Q: The target is a bacterial DUF4280 domain-containing protein, with this sequence: MPEFLTTGCMLTCSFGVTPSAFVALELPGKPVIMGMTTATFTEIIPIDNVPPFGMCSSIANPEVASATAAAMGVLTPMPCVPVIAEPWDPPSESVSFEGMPLALVSSTCMCAWGGEIAVDVPAEFVATTET

The starting minibinder is: DDYVRLEIPVNPKDITLDSDPDFTVDKDGNRVITVDGFTITYDLENGKATVRSPQGRYLDIKIKDPNKVVPLEFPLQ

A model of the two together, with the target as the first chain:
């Protein structure tokens, strides 16, 4: 069953050390699932929508490249600052809010440093396992 | 893969008590139903439903199979 991206979905980045929890924009008339706000595919704002993934290990990240060079080539992770320029893809083909398709739990986006950002644990599973 | 379920943020028992809900037919032949200030416009010719909030924001839903549902809820307010 395909499900929509919502607030509380656990995200991972392929170069990130820790997961982060997605936060959807709160707008009147926007649908929710089990009380969790859905997201359009454009909701890719760093920190606001997509919190940092702890540390970044991508050499394409200038901070990681600089720290690695200073460590004589020993890969040295640096704090994650996601940079996302493209929407969640693929979006829903059937549901749109204000003309913007909803994002799916199967959607991904890419960080500028080469990290693939994806949903690891949908929010409804997280909500179910917490009392 | 994609399917649609509309859950209007009203008590389902209240919906079943209104077995003949007020609806109108707009100029294009669409059925329009209003529940708690939300309007649902069914364009069955194009397989589409539009849910419009009291604030005027809208959600468009493609109806591929009327027996498939996605549980979407709308906060009242």

A: Every structure and binding outcome discussed here is a computational prediction, not a measurement.

Q: What does the binder swap K64→D do?

A: Predicted binding stays about the same. The loop lysine only grazes target E93, and aspartate has no steady contact, so this charge seems to matter little. The starting design remains the current lead.

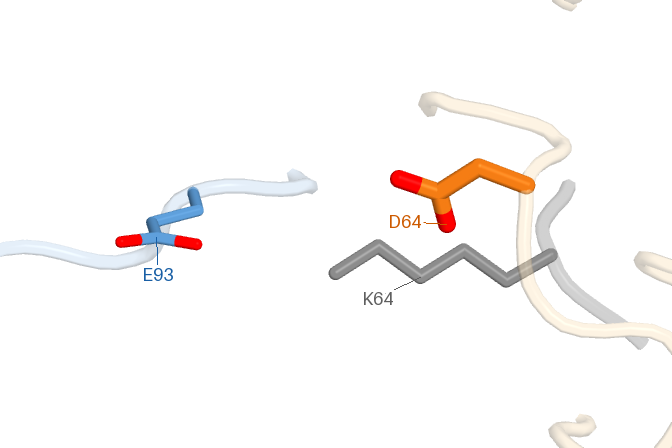
K64→D beside target E93, with the old side chain gray, the new one orange and target residues blue. These views use one predicted model apiece and draw its polar contacts as dashes; the discussion ignores those that don't recur across predictions.

Q: And L59→V/P71→R?

A: This candidate is expected to be a stronger binder and becomes the current lead. On binder strand 6, leucine packs against target P31, V95, S96 and F97, while the smaller valine keeps P31 and F97. On strand 7, arginine brushes target I33, where proline had no steady contact. Valine suits strands, and replacing proline restores a backbone NH, so either swap could help.

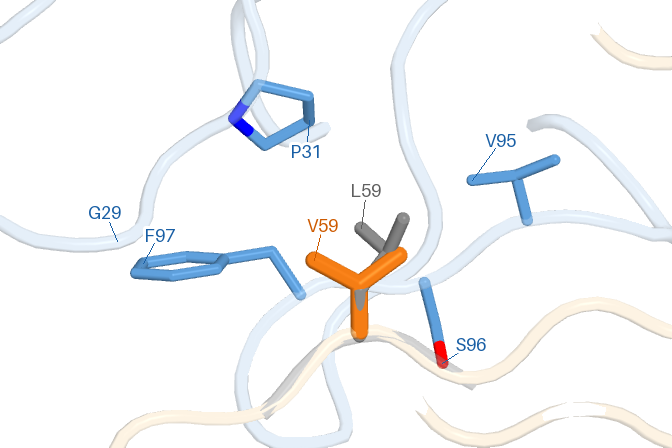
L59→V with target P31, V95, S96 and F97.

Q: What about E73→M?

A: The candidate is expected to bind about as well, so the current lead stands. Methionine keeps this strand 7 position's backbone hydrogen bond with target V32 but loses the packing against it. Binder V59 also loses target F97, and binder I61 loses target V95, at no evident cost.

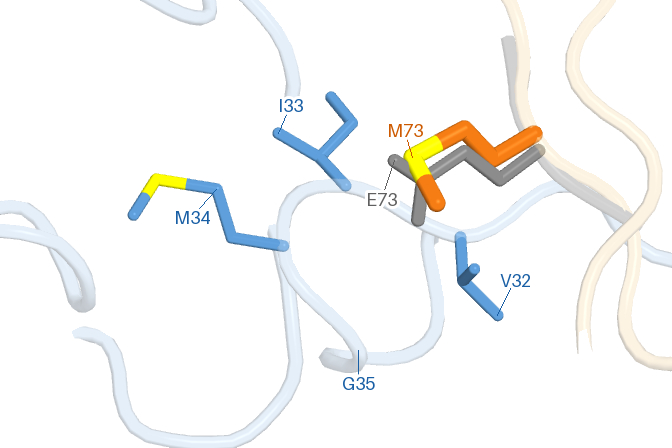
E73→M near target V32 and M34.

Q: How does Y3→I/K68→Y fare?

A: No real change is predicted, and neither swap is kept. Isoleucine on binder strand 1 gives up tyrosine's packing on target V32. In a loop, the new tyrosine trades lysine's salt bridge with target E3 for light contact with E3, F4, S94 and V95. Binder V59 loses target F97 too. The contacts don't explain why these losses are tolerated.

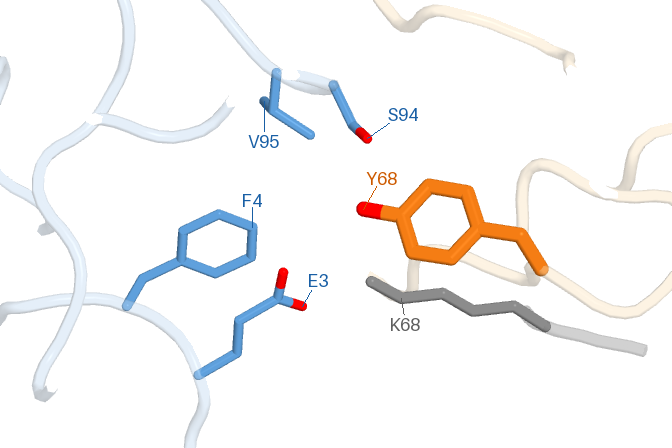
K68→Y among target E3, F4, S94 and V95.

Q: What comes of R31→K/V70→R?

A: A stronger binder is expected, and both swaps enter the current lead. Binder position 31, on strand 3, has no steady target contact either way. On strand 7, valine only skims target V95, whereas arginine packs on it, hydrogen-bonds to S94 and forms a salt bridge with E3. That long chain with a charged tip is the likelier source of the gain, though the swaps come together.

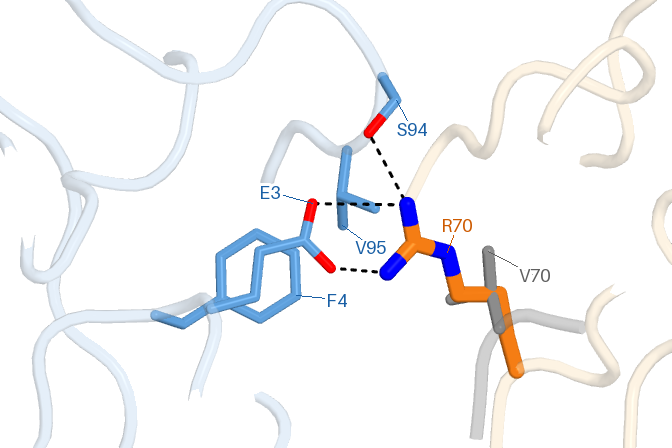
V70→R with target E3, S94 and V95.

Q: What happens with V59→F/E73→S?

A: The candidate is expected to be a much weaker binder and is dropped. Phenylalanine packs on target F97 as well as P31, and serine keeps both the backbone bond and the packing with target V32. However, binder F74 loses target G29 and K30. The bulky ring may displace it, but serine's part cannot be separated.

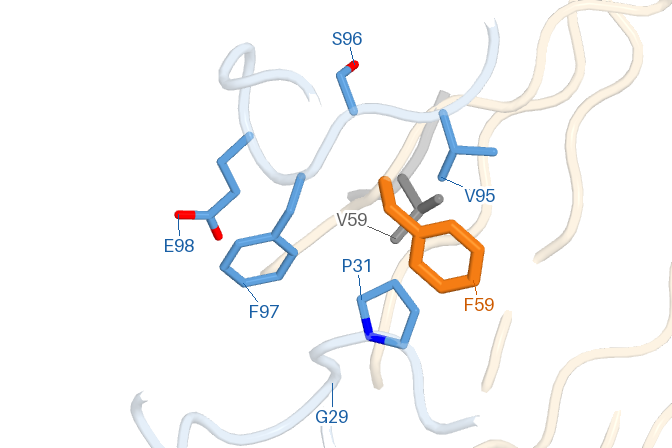
V59→F near target G29, P31 and F97.

Q: And E73→P?

A: A far weaker binder is expected, with no reliable pose, so the swap is discarded. Glutamate's backbone hydrogen-bonds with target V32. Proline lacks an amide hydrogen and constrains the chain, which probably disrupts that pairing.

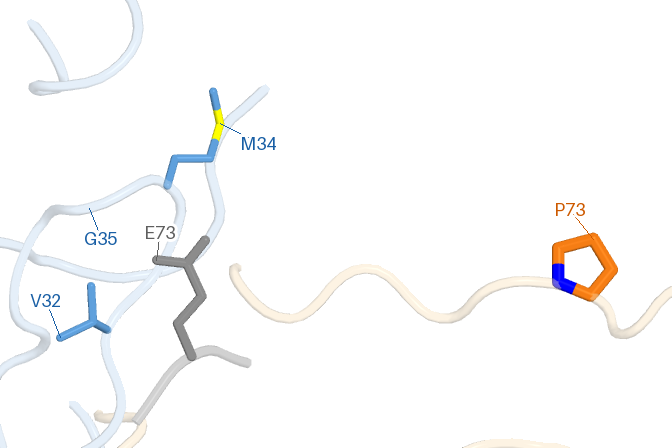
E73→P laid onto the earlier pose, near target V32, M34 and G35.

Q: How about D65→E/L72→V?

A: This pair is expected to give a weaker binder and is not kept. The loop glutamate gains a hydrogen bond to target S94, and binder E73 gains one to the target's M34 backbone. On strand 7, leucine lightly touches target P31 and V32, and valine reaches only P31. Leucine's bulk may matter more than those light contacts suggest.

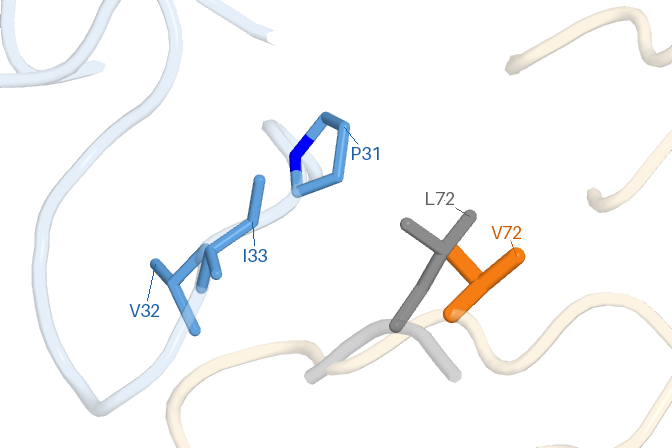
L72→V beside target P31, V32 and I33.

Q: What does D65→N/L72→N give?

A: It is expected to be a much weaker binder, and the current lead holds. The binder adopts a different pose, with neither asparagine in steady contact with the target. Position 65 had no such contact anyway, so suspicion falls on replacing hydrophobic L72 with a polar residue, although that swap is not isolated.

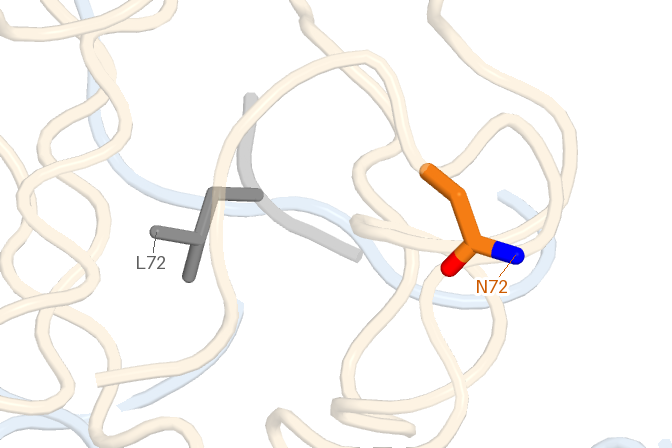
L72→N with the old binder laid onto the new pose and no target residue close enough to draw.

Q: What is the effect of L76→K?

A: The candidate is expected to be a stronger binder and takes over as the current lead. Neither residue at this binder loop position touches the target steadily, so contacts don't explain the gain. A positive charge may suit this acidic target.

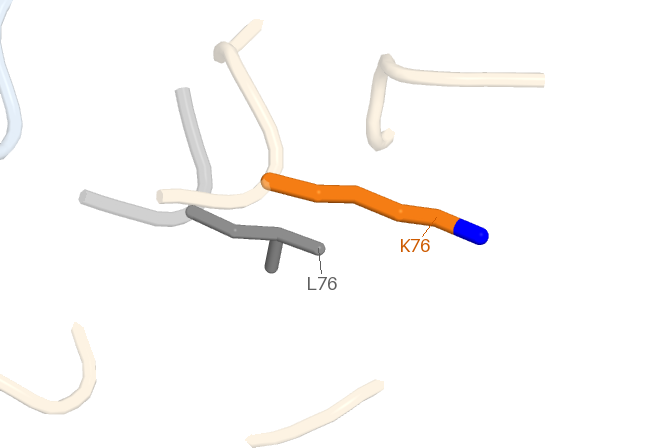
L76→K, with no target residue close enough to draw.

Q: And R70→Q?

A: Expect a weaker binder; arginine stays. Glutamine still packs on target V95 but loses the salt bridge with E3 and the hydrogen bond to S94. As a lone swap, it suggests that arginine's reach and charged tip contribute beyond packing.

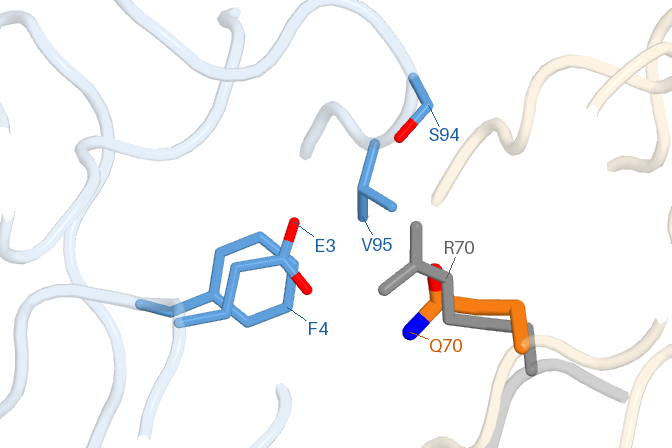
R70→Q with target E3, S94 and V95.

Q: What about D1→S/R70→L?

A: The prediction is a weaker binder, so the current lead is unchanged. The binder's first residue makes no steady target contact in either form. Leucine only grazes target F4 and V95 and cannot make arginine's polar bonds, the probable cost. Elsewhere, binder I61 gains packing on target V95, while binder Y3 loses target G35.

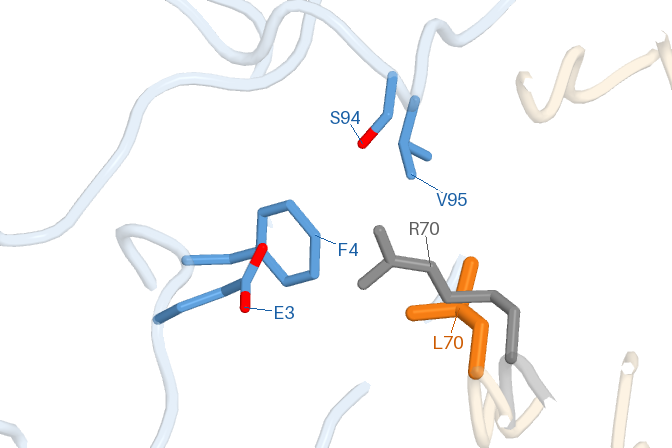
R70→L near target E3, F4, S94 and V95.

Q: How does E73→Q do?

A: It is expected to be an equally strong binder and is not adopted. Glutamine preserves the backbone bond and packing with target V32 and adds a hydrogen bond to the M34 backbone. Neither that bond nor the lost charge seems to count for much.

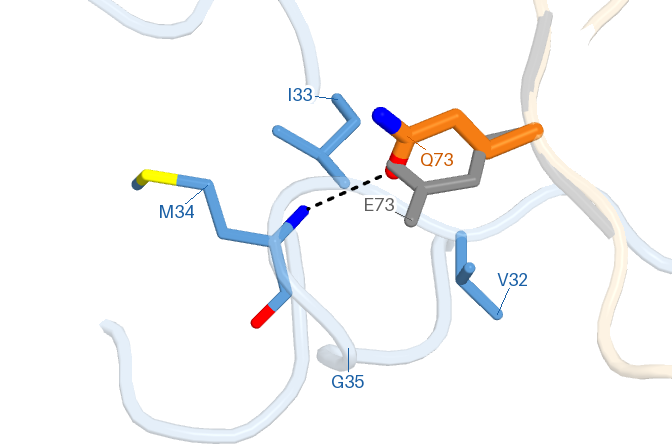
E73→Q beside target V32 and M34.

Q: What follows from K62→E/R70→I?

A: A weaker binder is expected, and both swaps are left behind. On strand 6, glutamate keeps lysine's backbone bond and packing with target S94. Isoleucine packs on target V95 but loses arginine's bonds to E3 and S94, the likelier problem. Binder K64 gains a salt bridge and a hydrogen bond with target E93, apparently too little to compensate.

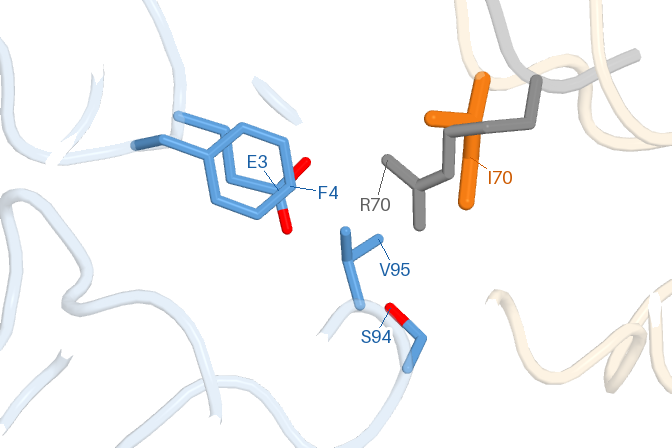
R70→I with target E3, S94 and V95.

Q: And K48→I/N67→Y?

A: Predicted binding is essentially level, so the current lead stays. Position 48, on binder strand 5, has no steady target contact before or after. The loop tyrosine packs on target S94, where asparagine made no steady contact, but covering a small polar residue may offer little.

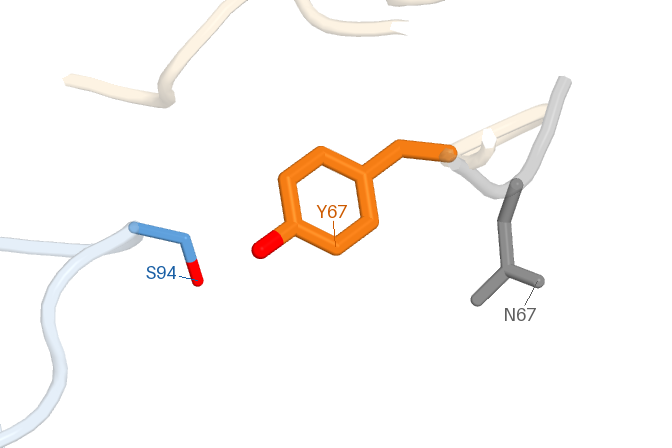
N67→Y beside target S94.

Q: What about Y3→N/E73→M?

A: This candidate is expected to be a far weaker binder, lacks a dependable pose and is set aside. In the current lead, Y3 packs on target V32 and G35, and E73 pairs with V32. Methionine alone was tolerated in an earlier lead, which points to asparagine or the combination. Since isoleucine was also tolerated at position 3, hydrophobic bulk may be what matters there.

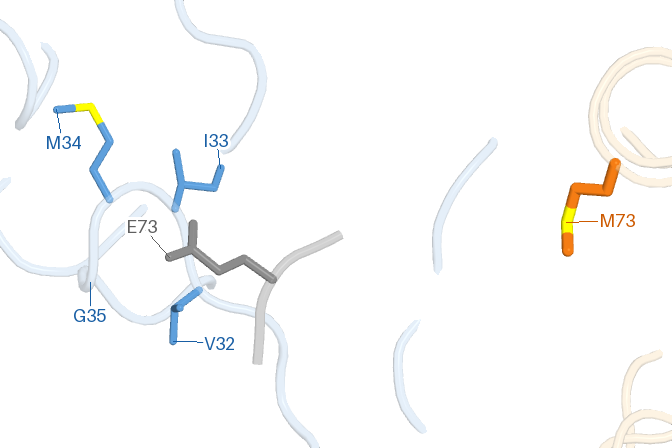
E73→M laid onto the earlier pose, near target V32 and M34.

Q: How does V59→L/R70→V turn out?

A: Restoring these starting residues is expected to make a weaker binder, so neither is kept. Leucine adds packing on target V95, S96 and F97 to that on P31, but valine at 70 has no steady target contact. The loss of arginine's bonds could account for the result, leaving leucine's own effect unclear.

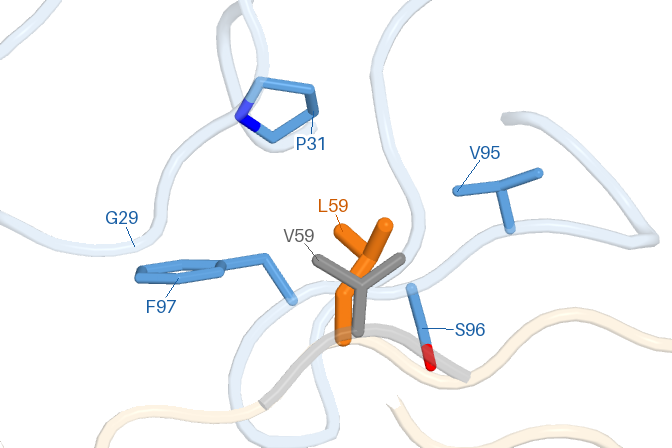
V59→L with target P31, V95, S96 and F97.

Q: What does I61→M/P75→V do?

A: A much weaker binder is expected, with no trustworthy pose, and the pair is dropped. In the current lead, I61 on strand 6 brushes target S94, and P75 on strand 7 packs on target V32. Losing isoleucine's strand-favoring shape or proline's rigidity could be responsible.

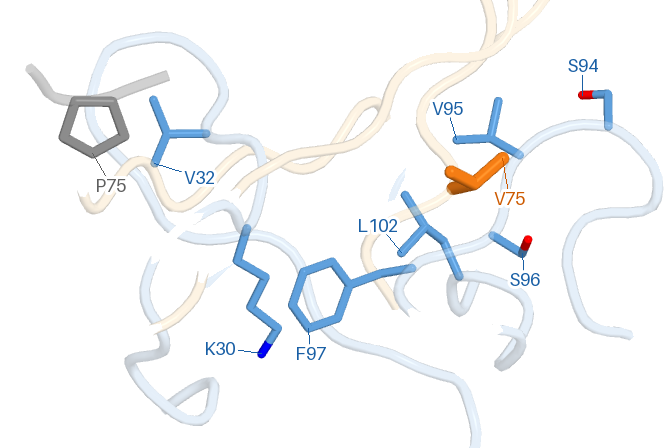
P75→V laid onto the earlier pose, with target K30, V32 and F97 among the residues drawn.

Q: And S53→R/D60→N?

A: The candidate is expected to be a far weaker binder, its pose is uncertain, and the current lead is retained. S53 on binder strand 5 lightly touches target G29, so arginine might crowd that loop. D60 on strand 6 bonds with target S96 through the backbone, which asparagine could also do in principle. Neither swap is isolated.

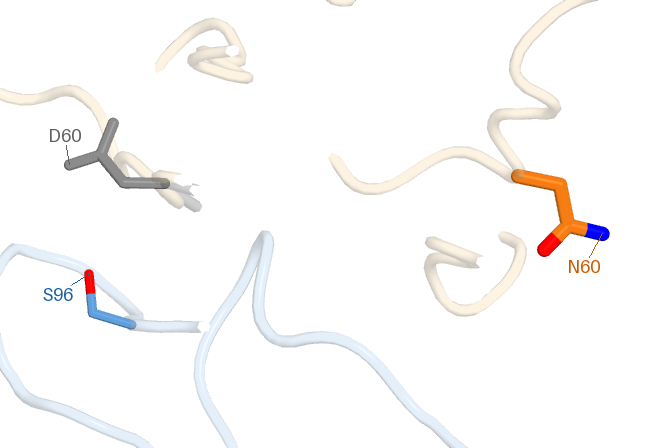
D60→N laid onto the earlier pose, beside target S96.

Q: Which design is best overall?

A: The one carrying R31→K/L59→V/V70→R/P71→R/L76→K. It is expected to be a much stronger binder than the start, with a confidently predicted interface.

Its sequence is: DDYVRLEIPVNPKDITLDSDPDFTVDKDGNKVITVDGFTITYDLENGKATVRSPQGRYVDIKIKDPNKVRRLEFPKQ

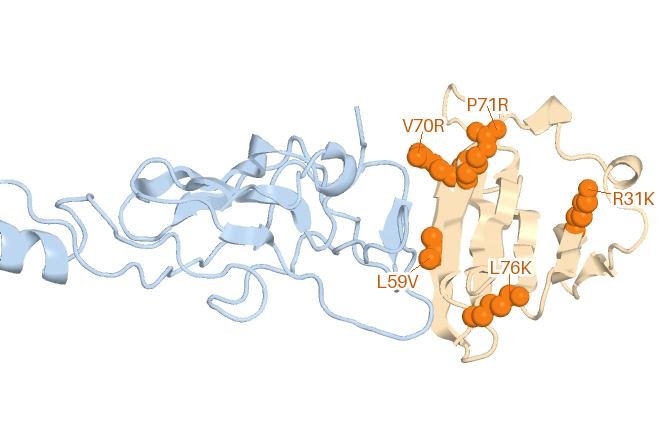
The final complex, with the target pale blue, the binder pale orange and side chains that differ from the start as orange spheres.

Q: What does this target want from a binder?

A: The predictions favor backbone pairing along two stretches. Binder Y58, D60 and K62 bond with target E98, S96 and S94, and binder E73 bonds with target V32. Position 73 accepts glutamate, glutamine or, on its own, methionine, but proline should be avoided.

The clearest side-chain preference is arginine at 70, reaching target E3, S94 and V95. Every candidate that replaces it with a neutral residue is predicted to be weaker. Lysine at 76 is also favored, without steady contact.

Packing completes the modelled interface: binder V59 on target P31, R57 on P28, F97 and E98, F74 on G29 through P31, and Y3 and P75 on V32. More tentatively, since the evidence comes from paired swaps, the predictions favor a compact hydrophobic residue at 59, hydrophobic bulk at 3 and 72, and leaving S53, D60, I61 and P75 alone. They argue against an aromatic ring at 59 and asparagine at 3 or 72.